# Reading an antibody interface with the NrdR ATP-cone domain

Target, the ATP-cone domain of the Burkholderia mallei transcriptional repressor NrdR: PAVVKKDGSRTEFDRRKIVASMQLALRKRPVAADAIDAAVARIEYQLLASGEREVRSEKLGELVMNELRQLDTIAYVRFASVYRRFEDVSE

Starting antibody Fv: VH: QVQLVQSGAEVKKPGASVKVSCKASGYTFIDHKMHWVRQAPGQGLEWMGWIYAKRGTTNYAQKVQGRVTMTADTSTSTAYMDLRSLRSDDTAVYYCARLDGKYGLDVWGQGTTVTVSS VL: DIVMTQTPLSLSVTPGQPASISCKSSQSLLDLEGIQALYWYLQKPGQPPQLLIYEASNRFSGVPDRFSGSGSGTDFTLKISRVEAEDVGIYYCMQDLLYPYTFGQGTKVEIK

The two are predicted to dock like this:
């Protein structure tokens, strides 16, 4: 699906950007690569299962935060603390 | 004092496997990731991955994914790196290095030379 | 992969003179907590790498104060204010922001 940013601009969903965002939040945390890949796959599946042609970047950020909360509390806090500043740039 | 002592040099033929050990002392082994980094003759440093013994979790560099297994024995504070299906371009010195949350890769083992030749 | 580019690749220095090594990354090394994920190592002949500078600018324990690191984002510099014979070796920058961890090509420092 397309990702719609706050400024109205559109870009295609790119799982690599999501993986990088999660790796950044999980820097030096003891979370395996397979767990990150599984988390990204769950996000992709949720987007596909919704049937929506578009997803707002805010919603994508919420999905990432939910996965980080399950993987590592410190990573979740890191991402949440800068979430608003990165929302339009990282996506 | 923190020390990482690695197993001795190995000579292998293409297609074989090698298992390098890294015995840690002077710190709480399971609280730190153990990284592996290799250096081909006359070349720079190449990161291979890590193991976190407390949870048994790993991350491997894509270049060696599928050929490497990193394990740890907490009772002996020893990390292991097993590289399979060896090729001549796997000839390198293999280092273990402890990750510290603040200092990064702050303590390195002495290196283990692995030579792969037909 | 984050590409780390060091310049120069080789440096021949008169003892007591300064040396400067540049490391440029293909993307910013700033983490979510405002920390620069950039490290400098020295590999003396026949030895493993040893940590000199962590988080771009902090000297590791036991490292002489003639070594200093600076820079941010994508541009980093290691300086040696007065090169001594024991400083001979290959210097590497490394990033640990994103996997795979990557190193610069190395800068060989020699005494002339």
């Amino acid at each position: 699906p397309a990702v719609v940013k706050k400024d109205g601009s559109r870009t295609e969903f790119d799982r690599r950007k999501i993986v990088a965002s999660m790796q950044l939040a999980l820097r030096k945390r003891p979370v395996a690569a397979d767990a990150i890949d599984a988390a990204v796959a769950r996000i992709e599946y949720q987007l596909l299962a919704s049937g929506e042609r578009e997803v707002r970047s805010e919603k994508l950020g919420e999905l990432v935060m939910n996965e980080l909360r399950q993987l590592d509390t410190i990573a979740y806090v890191r991402f949440a603390s800068v979430y608003r500043r990165f929302e339009d740039v990282s996506e | 004092q923190v020390q990482l002592v690695q197993s001795g040099a190995e000579v292998k033929k293409p297609g074989a496997s090698v298992k390098v050990s890294c015995k840690a002392s002077g710190y709480t082994f399971i609280d730190h990731k153990m990284h592996w980094v290799r250096q081909a003759p006359g070349q720079g440093l190449e990161w291979m991955g890590w193991i976190y013994a407390k949870r048994g979790t790993t991350n491997y560099a894509q270049k060696v994914q599928g050929r490497v297994t990193m394990t740890a024995d907490t009772s002996t504070s020893t990390a292991y790196m097993d590289l399979r299906s060896l090729r001549s371009d796997d000839t390198a010195v293999y280092y273990c290095a402890r990750l510290d949350g603040k200092y990064g890769l702050d303590v390195w083992g002495q290196g283990t030379t692995v030579t792969v030749s037909s | 992969d984050i590409v780390m580019t060091q310049t120069p690749l080789s440096l021949s220095v008169t003892p007591g003179q300064p040396a400067s090594i540049s490391c440029k990354s293909s993307q910013s090394l700033l983490d979510l907590e405002g920390i620069q994920a950039l490290y400098w190592y020295l590999q003396k002949p026949g030895q493993p790498p040893q940590l000199l500078i962590y988080e771009a600018s902090n000297r590791f324990s036991g490292v002489p104060d003639r070594f200093s690191g600076s820079g941010s984002g994508t541009d980093f510099t290691l300086k040696i204010s007065r090169v001594e014979a024991e400083d001979v070796g290959i210097y590497y920058c490394m990033q640990d922001l994103l996997y795979p961890y990557t190193f610069g090509q190395g800068t060989k420092v020699e005494i002339k």

The site centres on a target loop, basic at R27, K28 and R29 and nonpolar at P30, V31 and A32. Helices add Q23, L24, A25, R78 and V82, among others. Binder residues are marked VH or VL, unmarked residues are the target's, and numbering is sequential along each chain.

Every verdict on binding comes from a predicted interface, so structures and outcomes alike are computed, not measured. Each step mutates the working design, the best so far, and is judged against it.

## The loop and its neighbouring helices

Problem 1. Good or bad for binding: VL L32F + VL L97E?

Solution. Very bad, by prediction. VL L32 lies against L24, A25, R78 and V82, and VL L97 against L24. The mutant cannot be placed reliably, so a poor tolerance of bulk or charge in this largely nonpolar patch is only an inference.

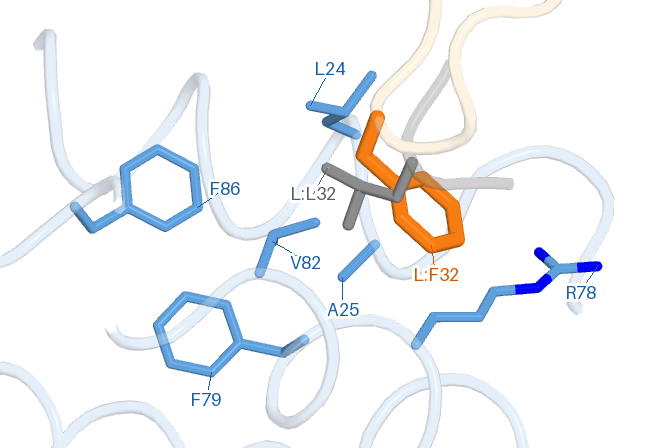
VL L32F near L24, A25, R78 and V82, with the old side chain gray, the new one orange and target residues blue. Only one of the repeated predictions is pictured each time, with dashes for its possible hydrogen bonds; some don't hold up in repeat predictions, and the text doesn't count them.

Problem 2. Evaluate VH G101E + VL Y101F: better binder, worse binder, or equivalent?

Solution. About equivalent in the model, and not kept. VH E101 retains the backbone hydrogen bond to K28 and adds a salt bridge to R29. VL F101 makes no lasting contact, and contacts elsewhere with Q23, A32 and A33 disappear.

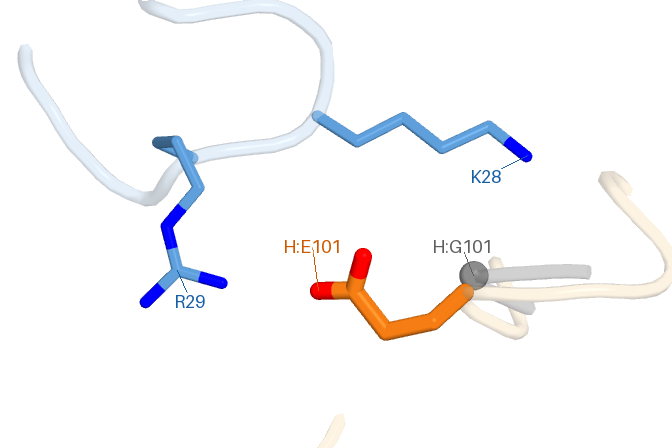
VH G101E beside K28 and R29.

Problem 3. Does VH G101E + VH G104S leave affinity intact?

Solution. Predicted affinity actually increases, and both mutations enter the working design. VH E101 again pairs with the basic R29, while VH S104, like the glycine, only grazes K28. The same bridge forms in step 2 without a gain, so it cannot fully explain this result.

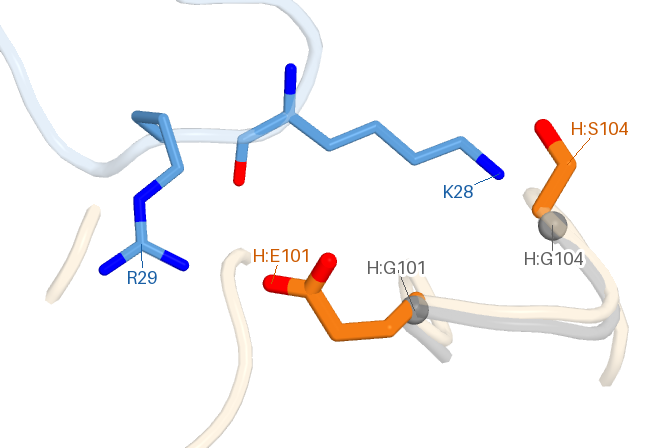
VH G101E + VH G104S beside K28 and R29.

Problem 4. Consider VH W50R + VL A37E. Does it raise, lower, or preserve binding?

Solution. It sharply lowers predicted binding. VH W50 covers P30 and V31, and VL A37 brushes R27. No dependable complex emerges; arginine plausibly suits that nonpolar surface poorly, but either mutation could be responsible.

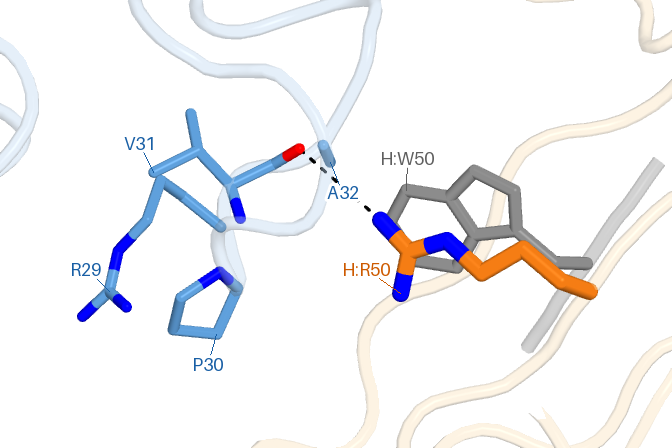
VH W50R near P30 and V31.

Problem 5. How does VH T57W + VH L99Y alter recognition of the target?

Solution. Modelled recognition improves, and both are kept. Where threonine meets only A32, VH W57 spreads over P30, V31 and A32, and the VH T58 backbone gains a hydrogen bond to A33. VH Y99 stays against K28. Wider nonpolar coverage may help, though neither mutation is isolated.

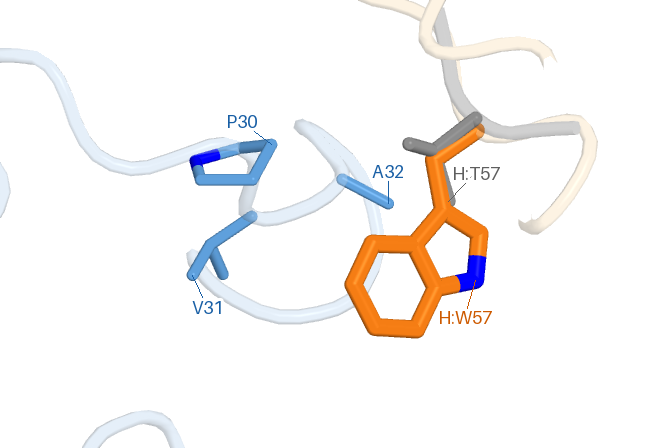
VH T57W beside P30, V31 and A32.

Problem 6. Is VH W50L + VL F60A good or bad for binding?

Solution. The prediction is much worse. VH L50 loses tryptophan's hold on P30 and V31, while VL position 60 has no stable contact either way. This suggests that the large ring matters, beyond hydrophobicity alone.

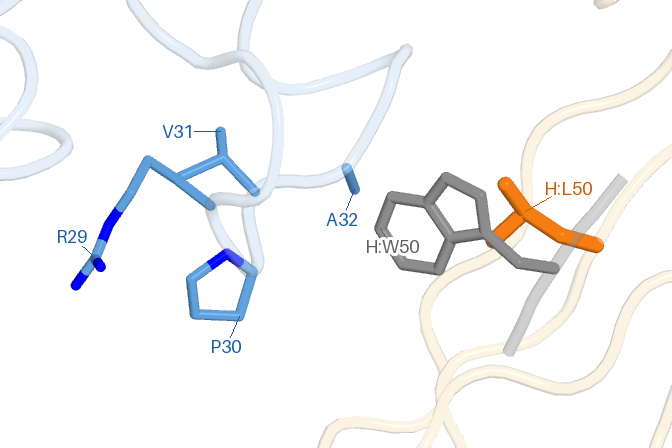
VH W50L near P30 and V31.

## The light chain around R78 and R27

Problem 7. Does VL E33Y + VL L97D make a better, worse, or equivalent binder?

Solution. A far worse predicted binder, with no trustworthy placement. Tyrosine cannot reproduce the VL E33 salt bridge to R78, and aspartate puts charge where VL L97 meets L24. Either could be costly.

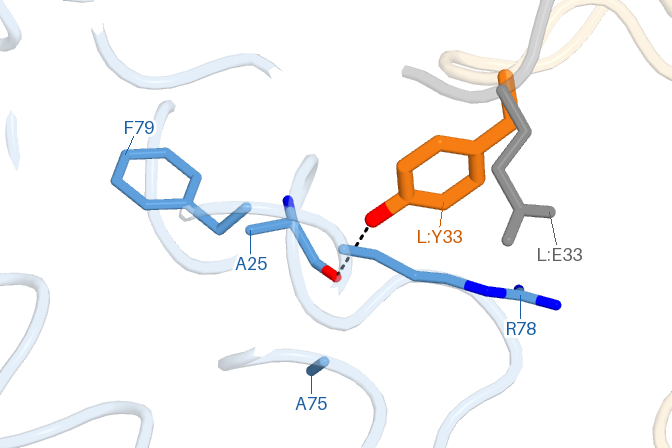
VL E33Y near A25, R78 and F79.

Problem 8. Does affinity survive VH T58V + VL E33K?

Solution. No, computed affinity drops steeply. VH V58 keeps the backbone bond to A33, but VL K33 loses the salt bridge to R78. A positive charge facing arginine is the likelier cause.

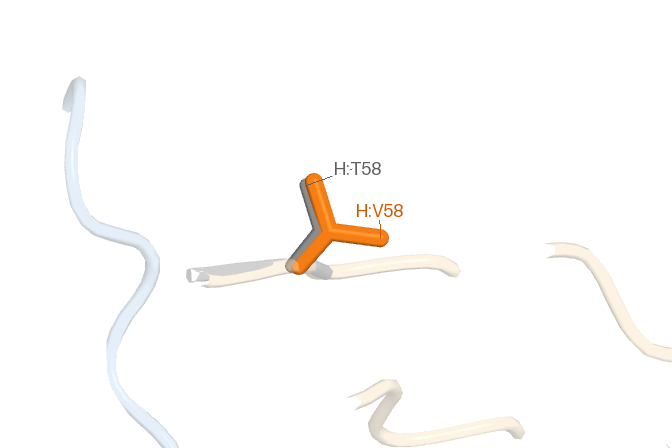
VH T58V, with no target residue near enough to draw.

Problem 9. Does VL A37E + VL Y99N raise, lower, or preserve binding?

Solution. It greatly lowers expected binding. VL Y99 rests against Q23 and bonds to it through the backbone, while VL A37 skims R27. Without a reliable mutant structure the cause is uncertain, although VL A37E also features in step 4.

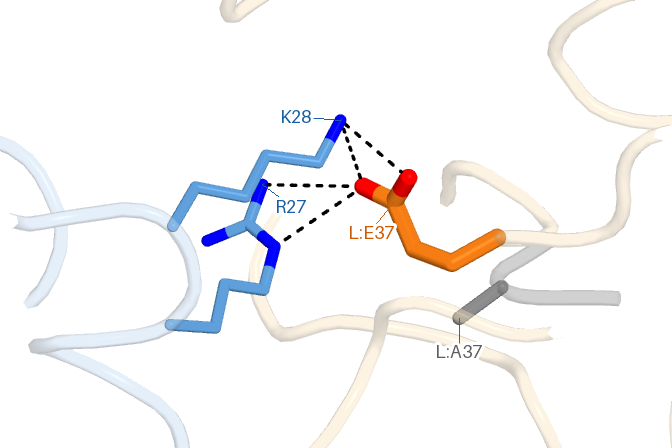
VL A37E near R27 and K28.

## CDR-H2 and the light-chain loops

Problem 10. What does VH K33A + VH W57T do to recognition?

Solution. Predicted recognition is about unchanged, so the working design stands. VH A33 loses lysine's contact with P30. VH T57 covers less than tryptophan but hydrogen-bonds to the P30 backbone, and VH R55 gains a salt bridge to D72, which may compensate.

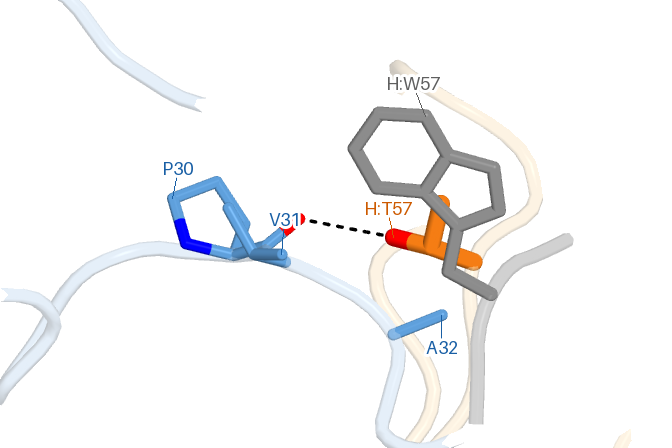
VH W57T beside P30, V31 and A32.

Problem 11. Good or bad for binding: VH W57L + VL D96W?

Solution. Very bad in the model. VH L57 still covers P30, V31 and A32, although VH W50 loses its contacts there. VL W96 keeps the backbone bond to R27 but forfeits the salt bridge. Both losses may contribute.

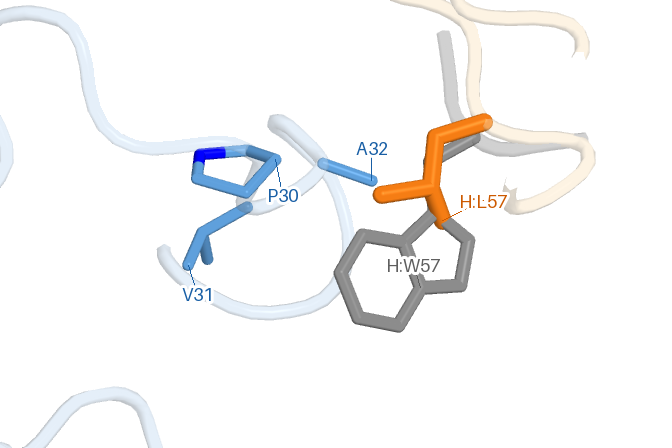
VH W57L beside P30, V31 and A32.

Problem 12. Evaluate VH T58L + VL E33Q: better, worse, or equivalent?

Solution. Worse, by prediction. VH L58 preserves the backbone bond to A33, but neutral VL Q33 cannot form the salt bridge to R78, and VH E101 loses its bridge to R29. With steps 7 and 8, this suggests R78 favors an acidic partner.

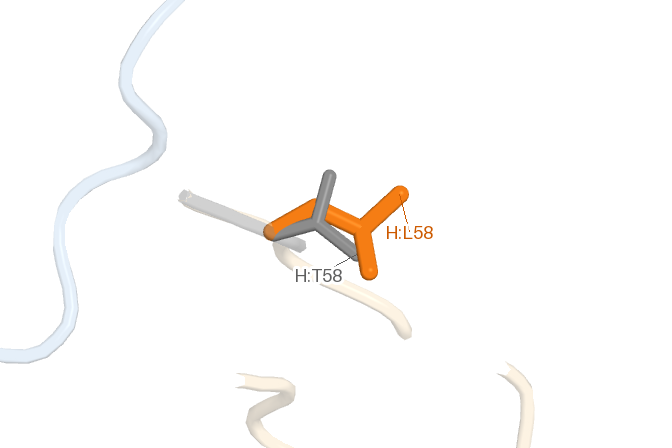
VH T58L, with no target residue within drawing range.

Problem 13. Does VL D96Q + VL L98T leave affinity intact?

Solution. No, predicted affinity drops. VL Q96 retains the backbone bond to R27 without the salt bridge, and VL T98 keeps L24 but loses Q23. As in step 11, the missing charge is a plausible cause.

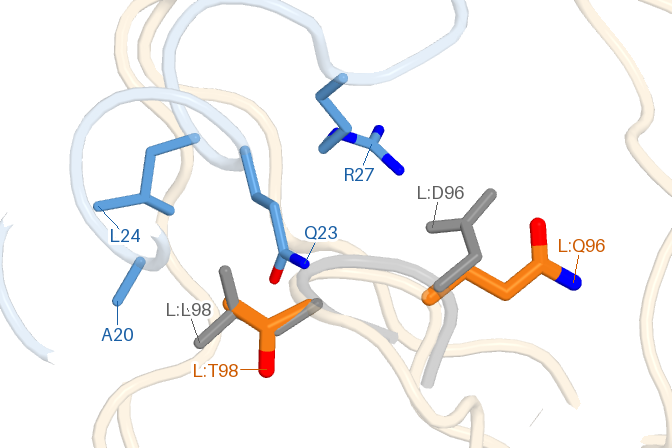
VL D96Q + VL L98T near Q23, L24 and R27.

Problem 14. Consider VH T58H + VL L32I. Is binding raised, lowered, or preserved?

Solution. Modelled binding is lowered. VH H58 maintains the backbone bond to A33. VL I32 still meets R78 but leaves L24 and A25, suggesting that isoleucine, branched nearer the backbone, fits less well than leucine.

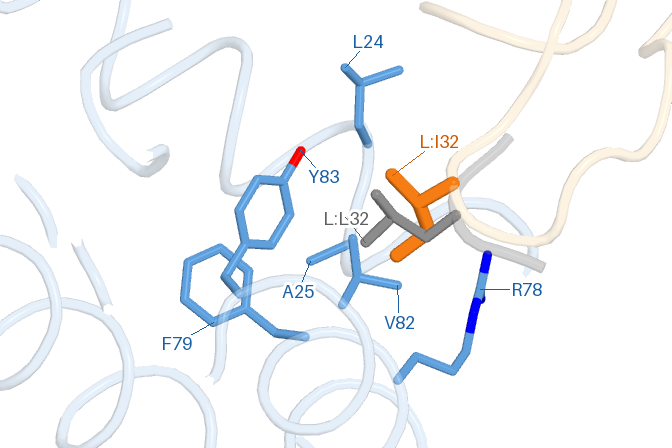
VL L32I near L24, A25 and R78.

## Around the R27 to A33 segment

Problem 15. How does VL I35Q + VL Y39D alter recognition?

Solution. Predicted recognition improves, and both join the working design. VL position 35 only brushes R27, before and after. VL D39 gives up tyrosine's hydrogen bond to R27, which now lies against VL A37 and forms a salt bridge with VL E55. The benefit may therefore be indirect.

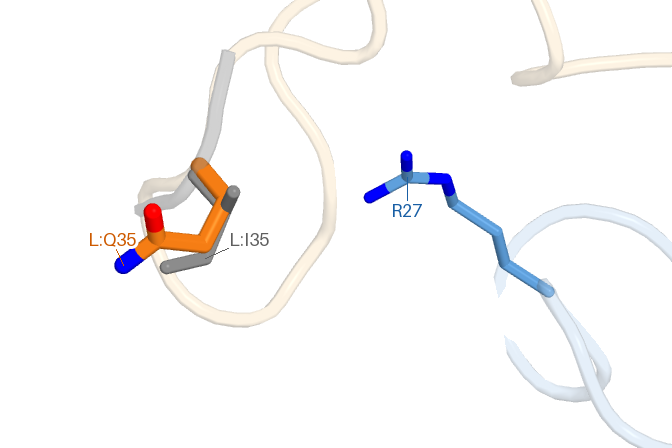
VL I35Q near R27.

Problem 16. Is VH K102E + VL D39Y good or bad for binding?

Solution. Neither, by prediction, and the pair is not kept. VL Y39 regains its hydrogen bond to R27, VH E102 loses a marginal contact with K28, and VL L98 releases A20 and L24. These changes may roughly cancel.

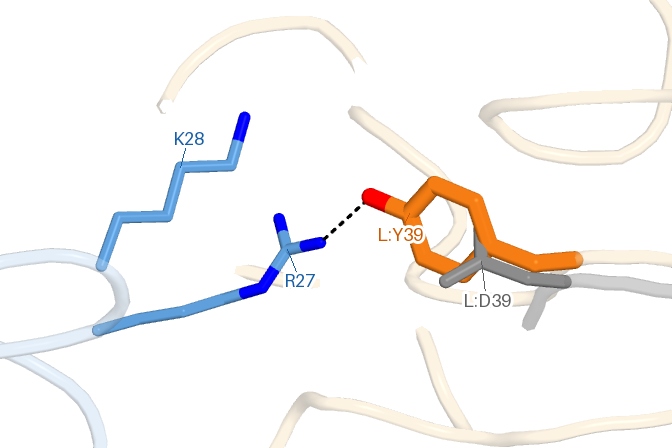
VL D39Y near R27 and K28.

Problem 17. Does VH W57T + VL D39Y give a better, worse, or equivalent binder?

Solution. A worse predicted binder. VH T57 bonds to the P30 backbone but uncovers V31, and VL Y39 bonds to R27 while the VL E55 bridge to it disappears. Each reversion is tolerated in another pairing (steps 10 and 16), so context seems to matter.

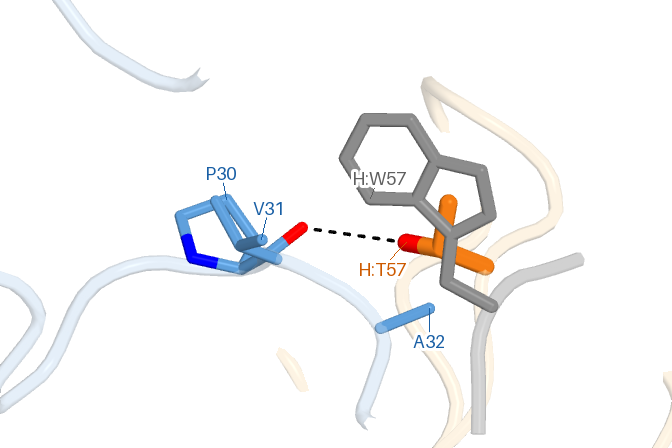
VH W57T beside P30, V31 and A32.

Problem 18. Does VH N59W + VH E101Y leave affinity intact?

Solution. Yes, computed affinity is about the same, and the working design stands. VH W59 extends from A33 to Q23, A32 and I36. VH Y101 trades the R29 salt bridge for packing against K28 and a hydrogen bond to R78. Broader contact brings no clear gain.

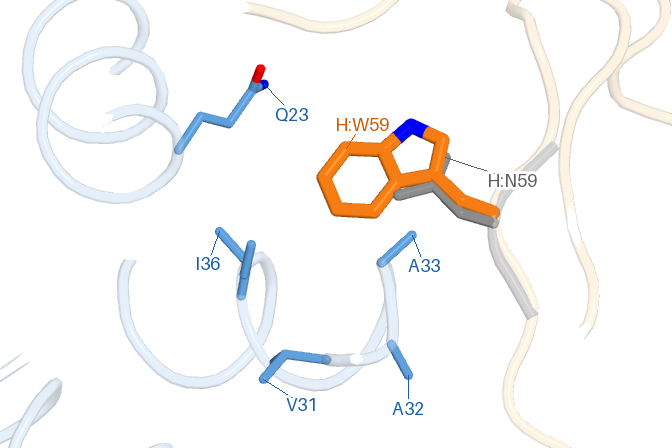
VH N59W near Q23, A32, A33 and I36.

Problem 19. Does VH K33D + VL A37D raise, lower, or preserve binding?

Solution. It sharply lowers predicted binding. VH D33 still touches P30, and VL D37 forms salt bridges with R27 and K28. However, VL E55 loses R27, and VH T58 and VH N59 lose A33. The new pairings may disrupt a more favorable arrangement.

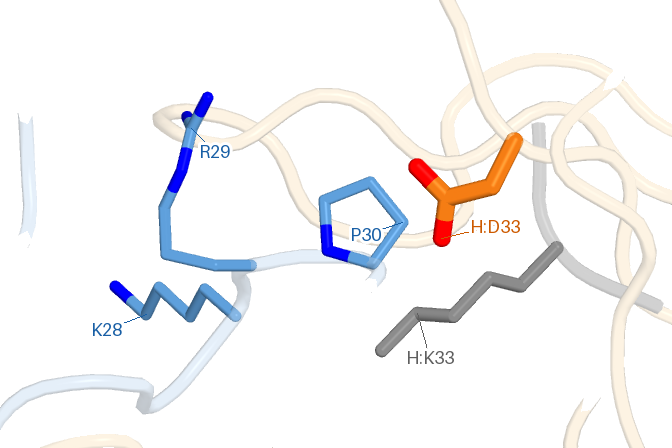
VH K33D near K28, R29 and P30.

## The whole interface

The best design carries VH T57W + L99Y + G101E + G104S and VL I35Q + Y39D. It is predicted to bind far better than the start, with moderate confidence in its interface.

Its sequence: VH: QVQLVQSGAEVKKPGASVKVSCKASGYTFIDHKMHWVRQAPGQGLEWMGWIYAKRGWTNYAQKVQGRVTMTADTSTSTAYMDLRSLRSDDTAVYYCARYDEKYSLDVWGQGTTVTVSS VL: DIVMTQTPLSLSVTPGQPASISCKSSQSLLDLEGQQALDWYLQKPGQPPQLLIYEASNRFSGVPDRFSGSGSGTDFTLKISRVEAEDVGIYYCMQDLLYPYTFGQGTKVEIK

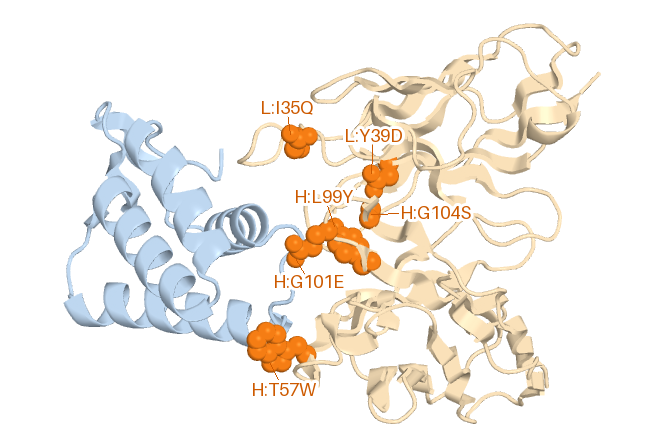
The final complex, with the target pale blue, the binder pale orange and mutated side chains as orange spheres.

The predictions favor well-placed acids facing the target's basic residues: VL D31, VL E55 and VL D96 at R27, VL E33 at R78, and VH E101 at R29. They also favor aromatic cover over P30 to A32, especially VH W50 and, less consistently, VH W57, along with leucines at VL 32, 97 and 98 around L24.

Because mutations come in pairs, warnings about single positions remain inferences. The predictions disfavor removing the acid at VL 33 or 96, replacing VH W50, reshaping VL L32, or making VL 97 acidic. They also favor keeping alanine at VL 37, where every variant with an acid fares far worse despite the positive charge nearby.